Scientist: What surface does the binder cover on our target, the archease domain-containing protein from Methanocorpusculaceae?

Colleague: It covers a helix bearing both hydrophobic and acidic side chains, along with neighboring strands and loops. The structures are predictions, and computation rather than measurement decides whether a swap strengthens binding, weakens it or leaves it alone.

Scientist: The target sequence is: MVFEELEHTADIRMRISAPDLSSLFSESGFALAKILYGAYPLEPSTDSFPIHAEGKDREELIVNFLSELLFLTETEYLIPQKFTLSVGDSVSGTVEGVLFDREKHAGGTGVKGISYSGLSLTRTKTGYELIIIFDI

The starting design, a 92-residue minibinder, is: GIVEEFEYAKKEYEKVAEEYEKVINSNDKDELEDILDEAKDMWREVTKAYMIYLDARDKGKDNEIIREFLDRLQEMLDELTFMIHELKERLQ

Predicted starting complex, target first:
Amino acid sequence: MVFEELEHTADIRMRISAPDLSSLFSESGFALAKILYGAYPLEPSTDSFPIHAEGKDREELIVNFLSELLFLTETEYLIPQKFTLSVGDSVSGTVEGVLFDREKHAGGTGVKGISYSGLSLTRTKTGYELIIIFDI
Amino acid sequence: GIVEEFEYAKKEYEKVAEEYEKVINSNDKDELEDILDEAKDMWREVTKAYMIYLDARDKGKDNEIIREFLDRLQEMLDELTFMIHELKERLQ
């Protein structure tokens, strides 16, 4: 007797551009939130959470930042509305938002993790560019 | 190797799950807060483990063992998420 679950890969690969690192991290956070919740409205924040991450380099730093954001979405039901971030050797700041409400917000796609495959964060003439894959 | 890393993560998860079961019906707020913090920390550790195996899979080490470990780690994350929400409800 043999059975096999067929692997169905539907990973989401994104290119994110911003004029500085703080904006790049913020836009990356909104990209994750869009996967999780779809196109959701901007609305006045009701909640604020500290967010902090460390990494040996910028690629590890963005992955760890997004992992912390994923943690907040899963454990606090956070829908981000605004990031206030300081990015250097570490990233620290706050994410403000509203809490997911099934009566008001549509669901999207679950994210299982962030892939290091093909991950790149590069300086460009106009700022920074991130190529990243979300595992769904 | 990869089996030893998975077994470590599983063993640490099981400690948290066992403590959760002992504490979830307690009226001791400090105990509930302690296990909530532990479950949150464990969620982060299991996610880190998940990403390690995900990276290995993506680098061409995709096999039945890696897929099984990914599936089991996802189950642990689902259970930890449930524990966290139950604990937060108890602490309201």
């Amino acid at each position: 007797m043999v059975f096999e679950e067929l692997e169905h890969t539907a990973d989401i690969r994104m290119r994110i551009s911003a004029p500085d690192l703080s904006s790049l991290f913020s836009e990356s956070g909104f990209a994750l939130a869009k996967i999780l919740y779809g196109a959701y409205p901007l609305e006045p924040s009701t909640d604020s959470f500290p967010i902090h991450a460390e990494g040996k380099d910028r690629e590890e730093l963005i992955v760890n930042f997004l992992s912390e954001l994923l943690f907040l979405t899963e454990t606090e039901y956070l829908i981000p509305q605004k990031f206030t971030l300081s990015v250097g050797d570490s990233v620290s700041g706050t994410v403000e938002g509203v809490l997911f409400d099934r009566e008001k917000h549509a669901g999207g796609t679950g994210v299982k993790g962030i892939s290091y495959s093909g991950l790149s964060l590069t300086r460009t003439k106009t700022g920074y560019e991130l190529i990243i894959i979300f595992d769904i | 190797g990869i089996v030893e890393e998975f077994e470590y993560a599983k063993k640490e998860y099981e400690k948290v799950a066992e403590e959760y079961e002992k504490v979830i019906n307690s009226n001791d707020k400090d105990e509930l807060e302690d296990i909530l913090d532990e479950a949150k920390d464990m969620w982060r550790e299991v996610t880190k483990a998940y990403m390690i195996y995900l990276d290995a899979r993506d680098k061409g080490k995709d096999n039945e063992i890696i897929r099984e470990f990914l599936d089991r780690l996802q189950e642990m994350l689902d259970e930890l998420t449930f524990m966290i929400h139950e604990l937060k409800e108890r602490l309201q």

Each trial alters the parent sequence, meaning the best design so far. What does Trp43Ile do in the binder's second helix?

Colleague: It ranks lower and is dropped. Trp43 rests against the target's Leu70, Phe71 and Glu74, whereas isoleucine keeps only Phe71. The binder's Met51 also loses contact with target Val63. A small branched side chain probably cannot cover this helical surface as an aromatic ring does.

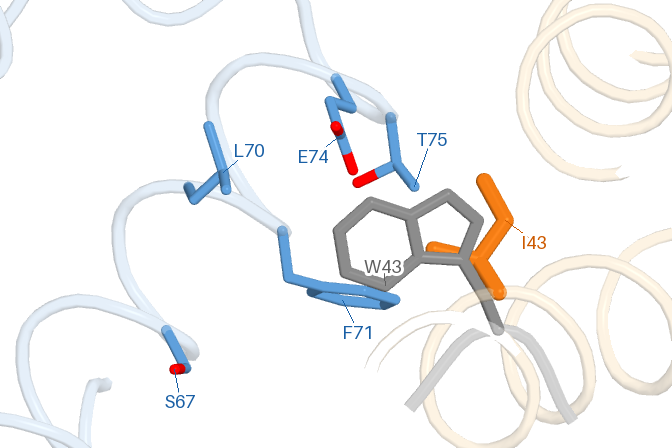
Trp43Ile is shown near target Leu70, Phe71 and Glu74, with the old side chain gray, the new one orange and target residues blue. In every panel, a dashed line is a polar contact in that particular model; the text counts only contacts that most of the models share.

Scientist: And Trp43Arg at the same position?

Colleague: Predicted affinity is far lower, so tryptophan stays. Arginine lies against target Glu74 but gives up Leu70 and Phe71, the binder shifts on the target, and its Met51 again leaves Val63. Length and positive charge seem a poor substitute for a ring, even beside a glutamate.

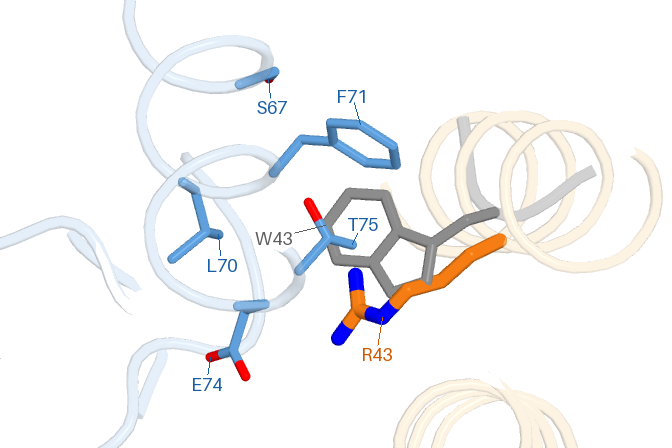
Trp43Arg is shown with target Leu70, Phe71 and Glu74.

Scientist: What about Arg44Ile/Arg67His/Gln74Ser, spanning the second and third helices?

Colleague: The calculation strongly disfavors the set, and it is discarded. Ile44 still meets target Phe71 but lacks arginine's salt bridge to Glu68. Ser74 only grazes target Lys112, where glutamine packed, and His67 brushes target Glu7, where arginine had no lasting contact. The binder's Lys88 also loses its hydrogen bond to the backbone of target Thr75. The lost polar contacts may matter, but no single swap can be blamed.

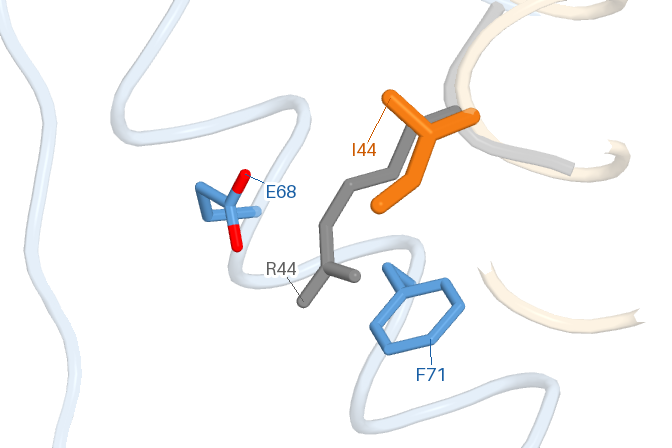
Arg44Ile is shown with target Glu68 and Phe71.

Scientist: How does Ile84Thr fare in the third helix?

Colleague: It is predicted to be harmful, so isoleucine remains. Ile84 sits against target Thr75, which the smaller threonine hardly reaches, and the binder's His85 loses its packing there too. This spot appears to want nonpolar bulk.

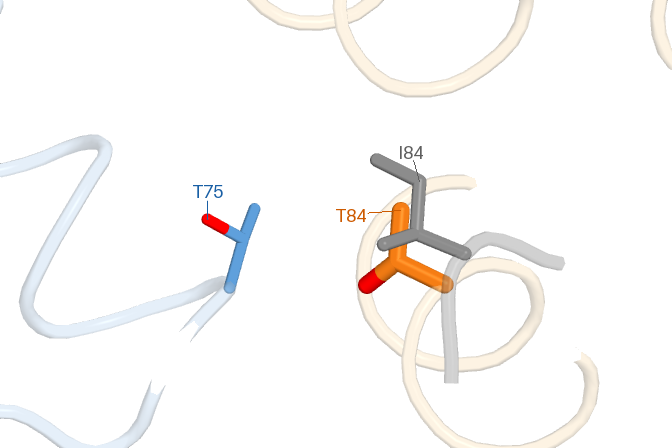
Ile84Thr is shown beside target Thr75.

Scientist: What happens with Leu54Arg in the second helix?

Colleague: It ranks far lower and is not kept. Leucine packs against target Ser115 and Asp135. Arginine keeps the Asp135 contact and forms salt bridges to Asp11 and Asp135, but the binder's Tyr50 loses its hydrogen bond to Asp135, and Arg57 its salt bridge. Binder Met51 meanwhile trades target Val63 for Gly113, Ser115 and Asp135. The new charge may simply displace partners that already served that aspartate.

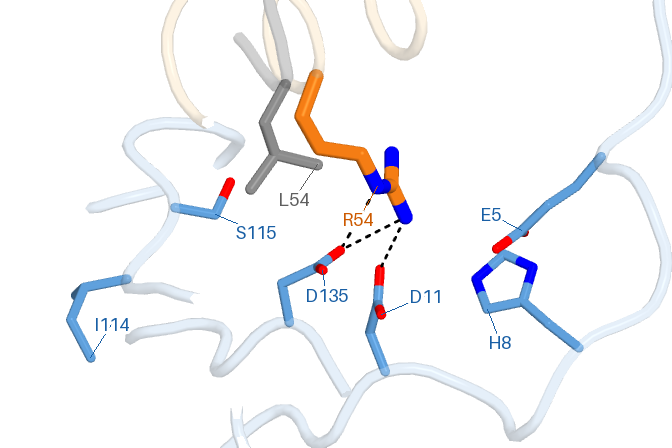
Leu54Arg is shown with target Asp11, Ser115 and Asp135.

Scientist: And Met51Ile, a turn earlier?

Colleague: Predicted affinity is higher, and this becomes the parent sequence. Methionine contacts target Val63 and Ile114, while isoleucine contacts Val63 and Tyr116. The binder's Tyr50 also settles against target Gly113. A compact, less flexible hydrophobic side chain plausibly fits better where the target's helix, strand and loop meet.

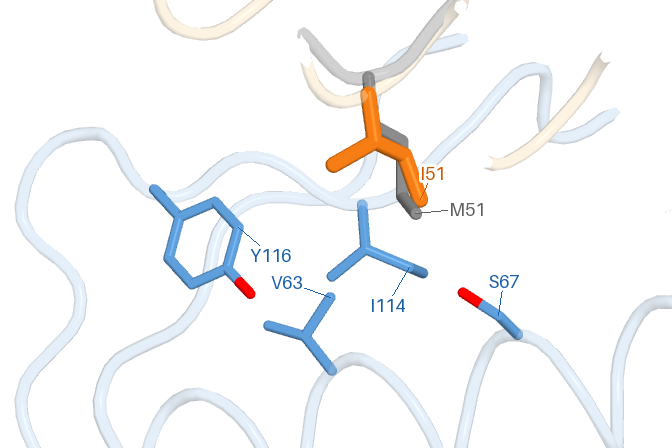
Met51Ile is shown among target Val63, Ile114 and Tyr116.

Scientist: What does Lys40Arg do, earlier in that helix?

Colleague: It is predicted to be harmless but brings no gain, so lysine stays. In this parent sequence, either side chain leans on target Phe71 and forms a salt bridge with Glu76. Both offer a hydrocarbon stem and a positive tip, which probably explains the tie.

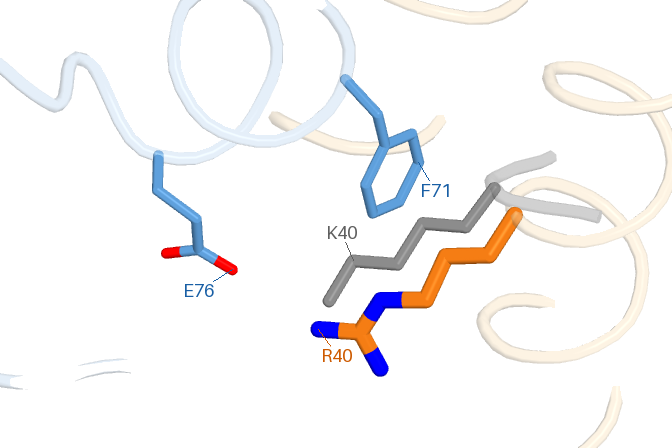
Lys40Arg is shown with target Phe71 and Glu76.

Scientist: How about Glu86Gln in the third helix?

Colleague: It ranks about the same, leaving the parent sequence unchanged. Neither side chain makes lasting contact with the target, so removing the charge apparently disturbs little.

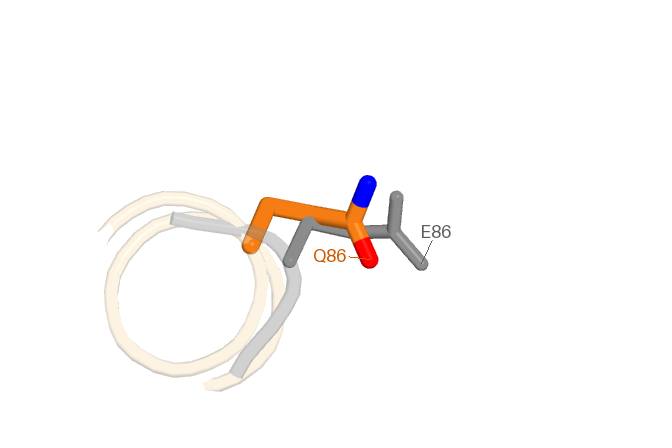
Glu86Gln is shown with no target residue near enough to draw.

Scientist: What comes of the trial with Tyr50Ala/Gln74Ala/Leu77Trp?

Colleague: It is predicted to be very harmful, and none of it carries forward. In the second helix, Tyr50 had covered target Lys112 and Gly113 and hydrogen-bonded to Asp135. In the third, Gln74 had also met Lys112. The alanines lose all of this. Trp77 reaches target Glu74, which leucine did not, but binder Leu54 and His85 lose their packing against Ser115 and Thr75, respectively. Stripping the strand contacts is a likely cause, though the swaps cannot be judged separately.

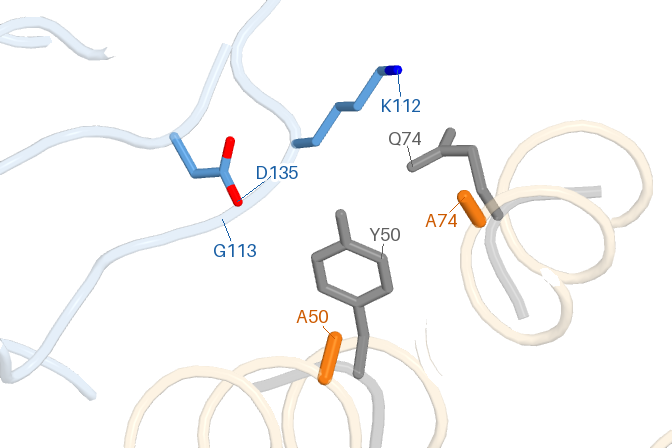
Tyr50Ala/Gln74Ala is shown with target Lys112, Gly113 and Asp135.

Scientist: And Leu54Phe in the second helix?

Colleague: Predicted affinity is much lower, so leucine is retained. Both residues pack against target Ser115 and Asp135, and the only contact lost is between binder Tyr50 and target Gly113. The ring may be too bulky, but the contacts do not explain so large a drop.

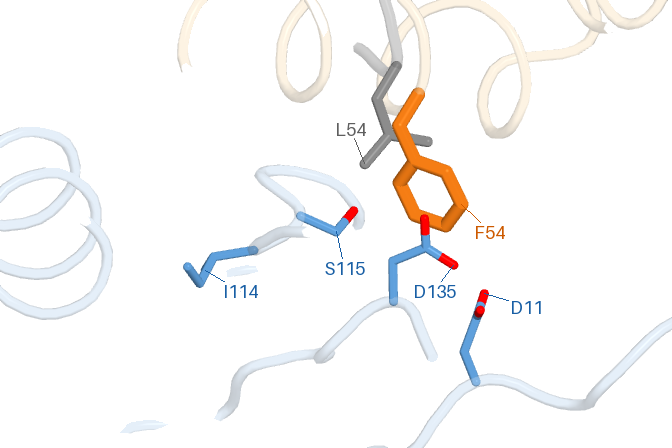
Leu54Phe is shown with target Ile114, Ser115 and Asp135.

Scientist: What about Thr81Asn in the third helix?

Colleague: The calculation disfavors it, and threonine stays. Thr81 only skims target Glu74, while asparagine hydrogen-bonds to it, so the contacts do not account for the result. In general, a new hydrogen bond need not repay the cost of taking polar groups out of water.

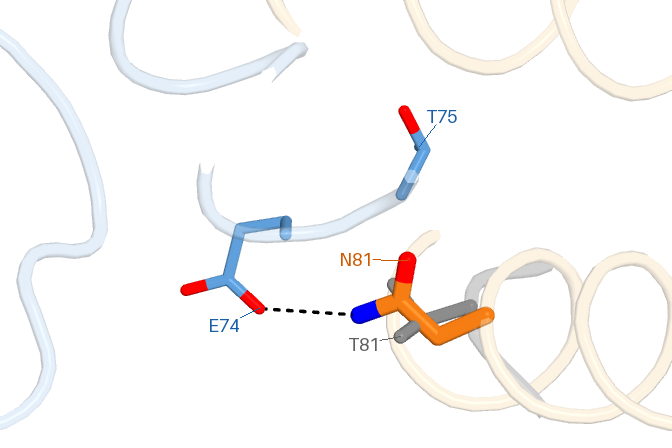
Thr81Asn is shown beside target Glu74 and Thr75.

Scientist: How does Leu77Lys fare, a turn away?

Colleague: It is predicted to be helpful and joins the parent sequence. Leucine has no persistent target contact, but lysine hydrogen-bonds to the backbone of target Lys112. Its long, flexible side chain probably lets the amino group reach a carbonyl on that strand.

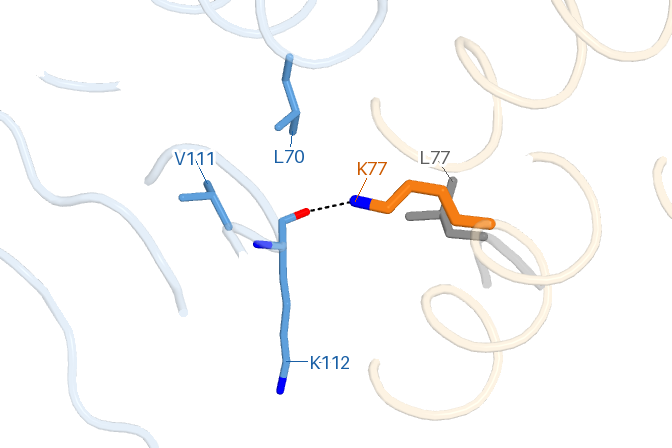
Leu77Lys is shown with target Leu70, Val111 and Lys112.

Scientist: What happens with Arg44His/Thr47His/Asp78Glu?

Colleague: The combination ranks higher and becomes the parent sequence. In the second helix, His44 stays against target Phe71 and replaces the salt bridge to Glu68 with a hydrogen bond. His47 packs against and hydrogen-bonds to target Ser67, which threonine scarcely reached. Position 78, in the third helix, has no stable contact either way. Binder Trp43 switches from packing against target Glu74 to hydrogen bonding with it, and Ile51 trades target Val63 for Gly113 and Ile114. Histidine's polar ring plausibly suits this partly polar surface, but the gain belongs to the set.

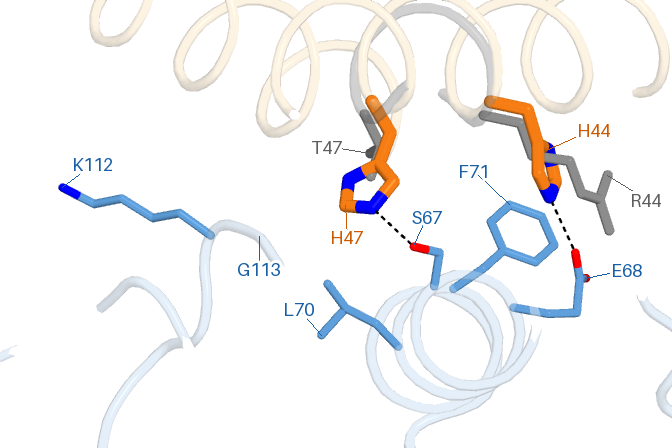
Arg44His/Thr47His is shown with target Ser67, Glu68 and Phe71.

Scientist: And Trp43Tyr on this parent sequence?

Colleague: Predicted affinity is about level, and tryptophan is kept. Tyrosine preserves the contact with target Phe71 and the hydrogen bond to Glu74, while packing against Glu74 instead of Leu70. Binder Thr81 loses the hydrogen bond it makes to Glu74 in this parent sequence. Set beside isoleucine and arginine, tried on an earlier parent, this suggests that an aromatic ring matters more than reaching Leu70.

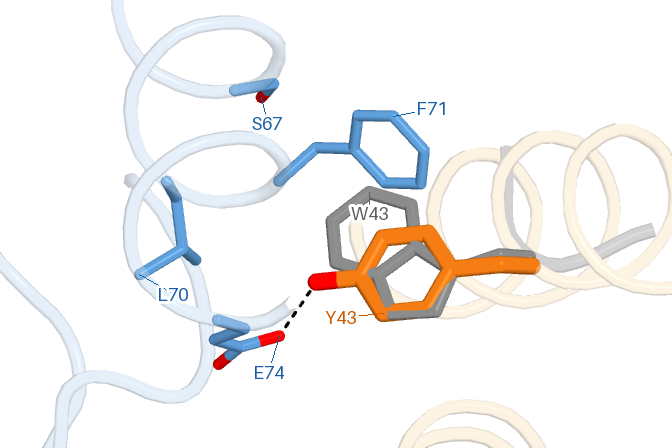
Trp43Tyr is shown with target Leu70, Phe71 and Glu74.

Scientist: What does Lys40Leu do?

Colleague: The calculation neither favors nor disfavors it, so lysine remains. Here Lys40 rests on target Phe71 without the salt bridge to Glu76, and leucine does the same. Nonpolar contact seems sufficient, which fits the arginine result too.

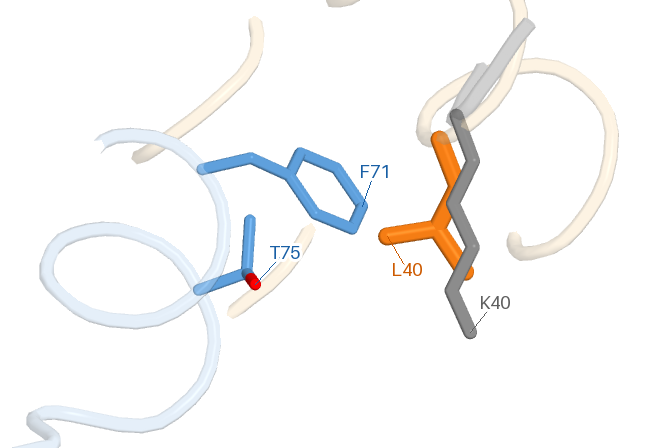
Lys40Leu is shown with target Phe71 and Thr75.

Scientist: How about Asp55Glu in the second helix?

Colleague: It ranks about equal and is not adopted. Both acids lie against target Tyr116. Binder Tyr50 gains packing against target Asp135, while Ile51 loses Gly113 and Ile114, changes that may offset each other.

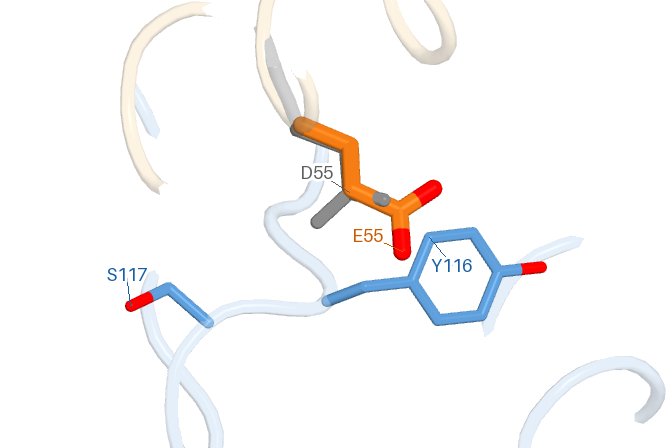
Asp55Glu is shown beside target Tyr116 and Ser117.

Scientist: Which design comes out best overall?

Colleague: The one carrying Arg44His/Thr47His/Met51Ile/Leu77Lys/Asp78Glu. It ranks far higher than the start, and its interface is predicted with confidence. Its sequence is: GIVEEFEYAKKEYEKVAEEYEKVINSNDKDELEDILDEAKDMWHEVHKAYIIYLDARDKGKDNEIIREFLDRLQEMKEELTFMIHELKERLQ

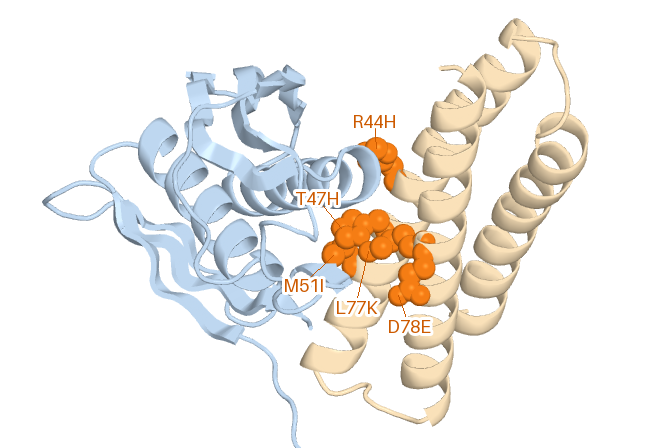
The whole final complex is shown with the target pale blue, the binder pale orange and side chains that differ from the start as orange spheres.

Scientist: So what does this target want from a binder?

Colleague: Along the target's helix, the predictions favor an aromatic residue at binder position 43 against Phe71, and nonpolar bulk at 84 against Thr75. Histidines at 44 and 47, bonding to target Glu68 and Ser67, are favored as part of a set. Binder His85 and Lys88 make polar contacts at that helix's end, though neither was varied.

Over the strands and loops, the predictions favor isoleucine at 51, leucine at 54 and a lysine at 77 reaching the target's backbone. They also suggest preserving binder Tyr50, Arg57 and Gln74 around target Asp135 and Lys112, although no trial isolates those residues. Binder positions 40, 55 and 86 tolerate the swaps tried.

The calculation argues against isoleucine or arginine at 43, arginine or phenylalanine at 54, asparagine at 81 and threonine at 84. An added salt bridge or hydrogen bond does not guarantee higher predicted affinity, particularly when existing contacts are lost to make it.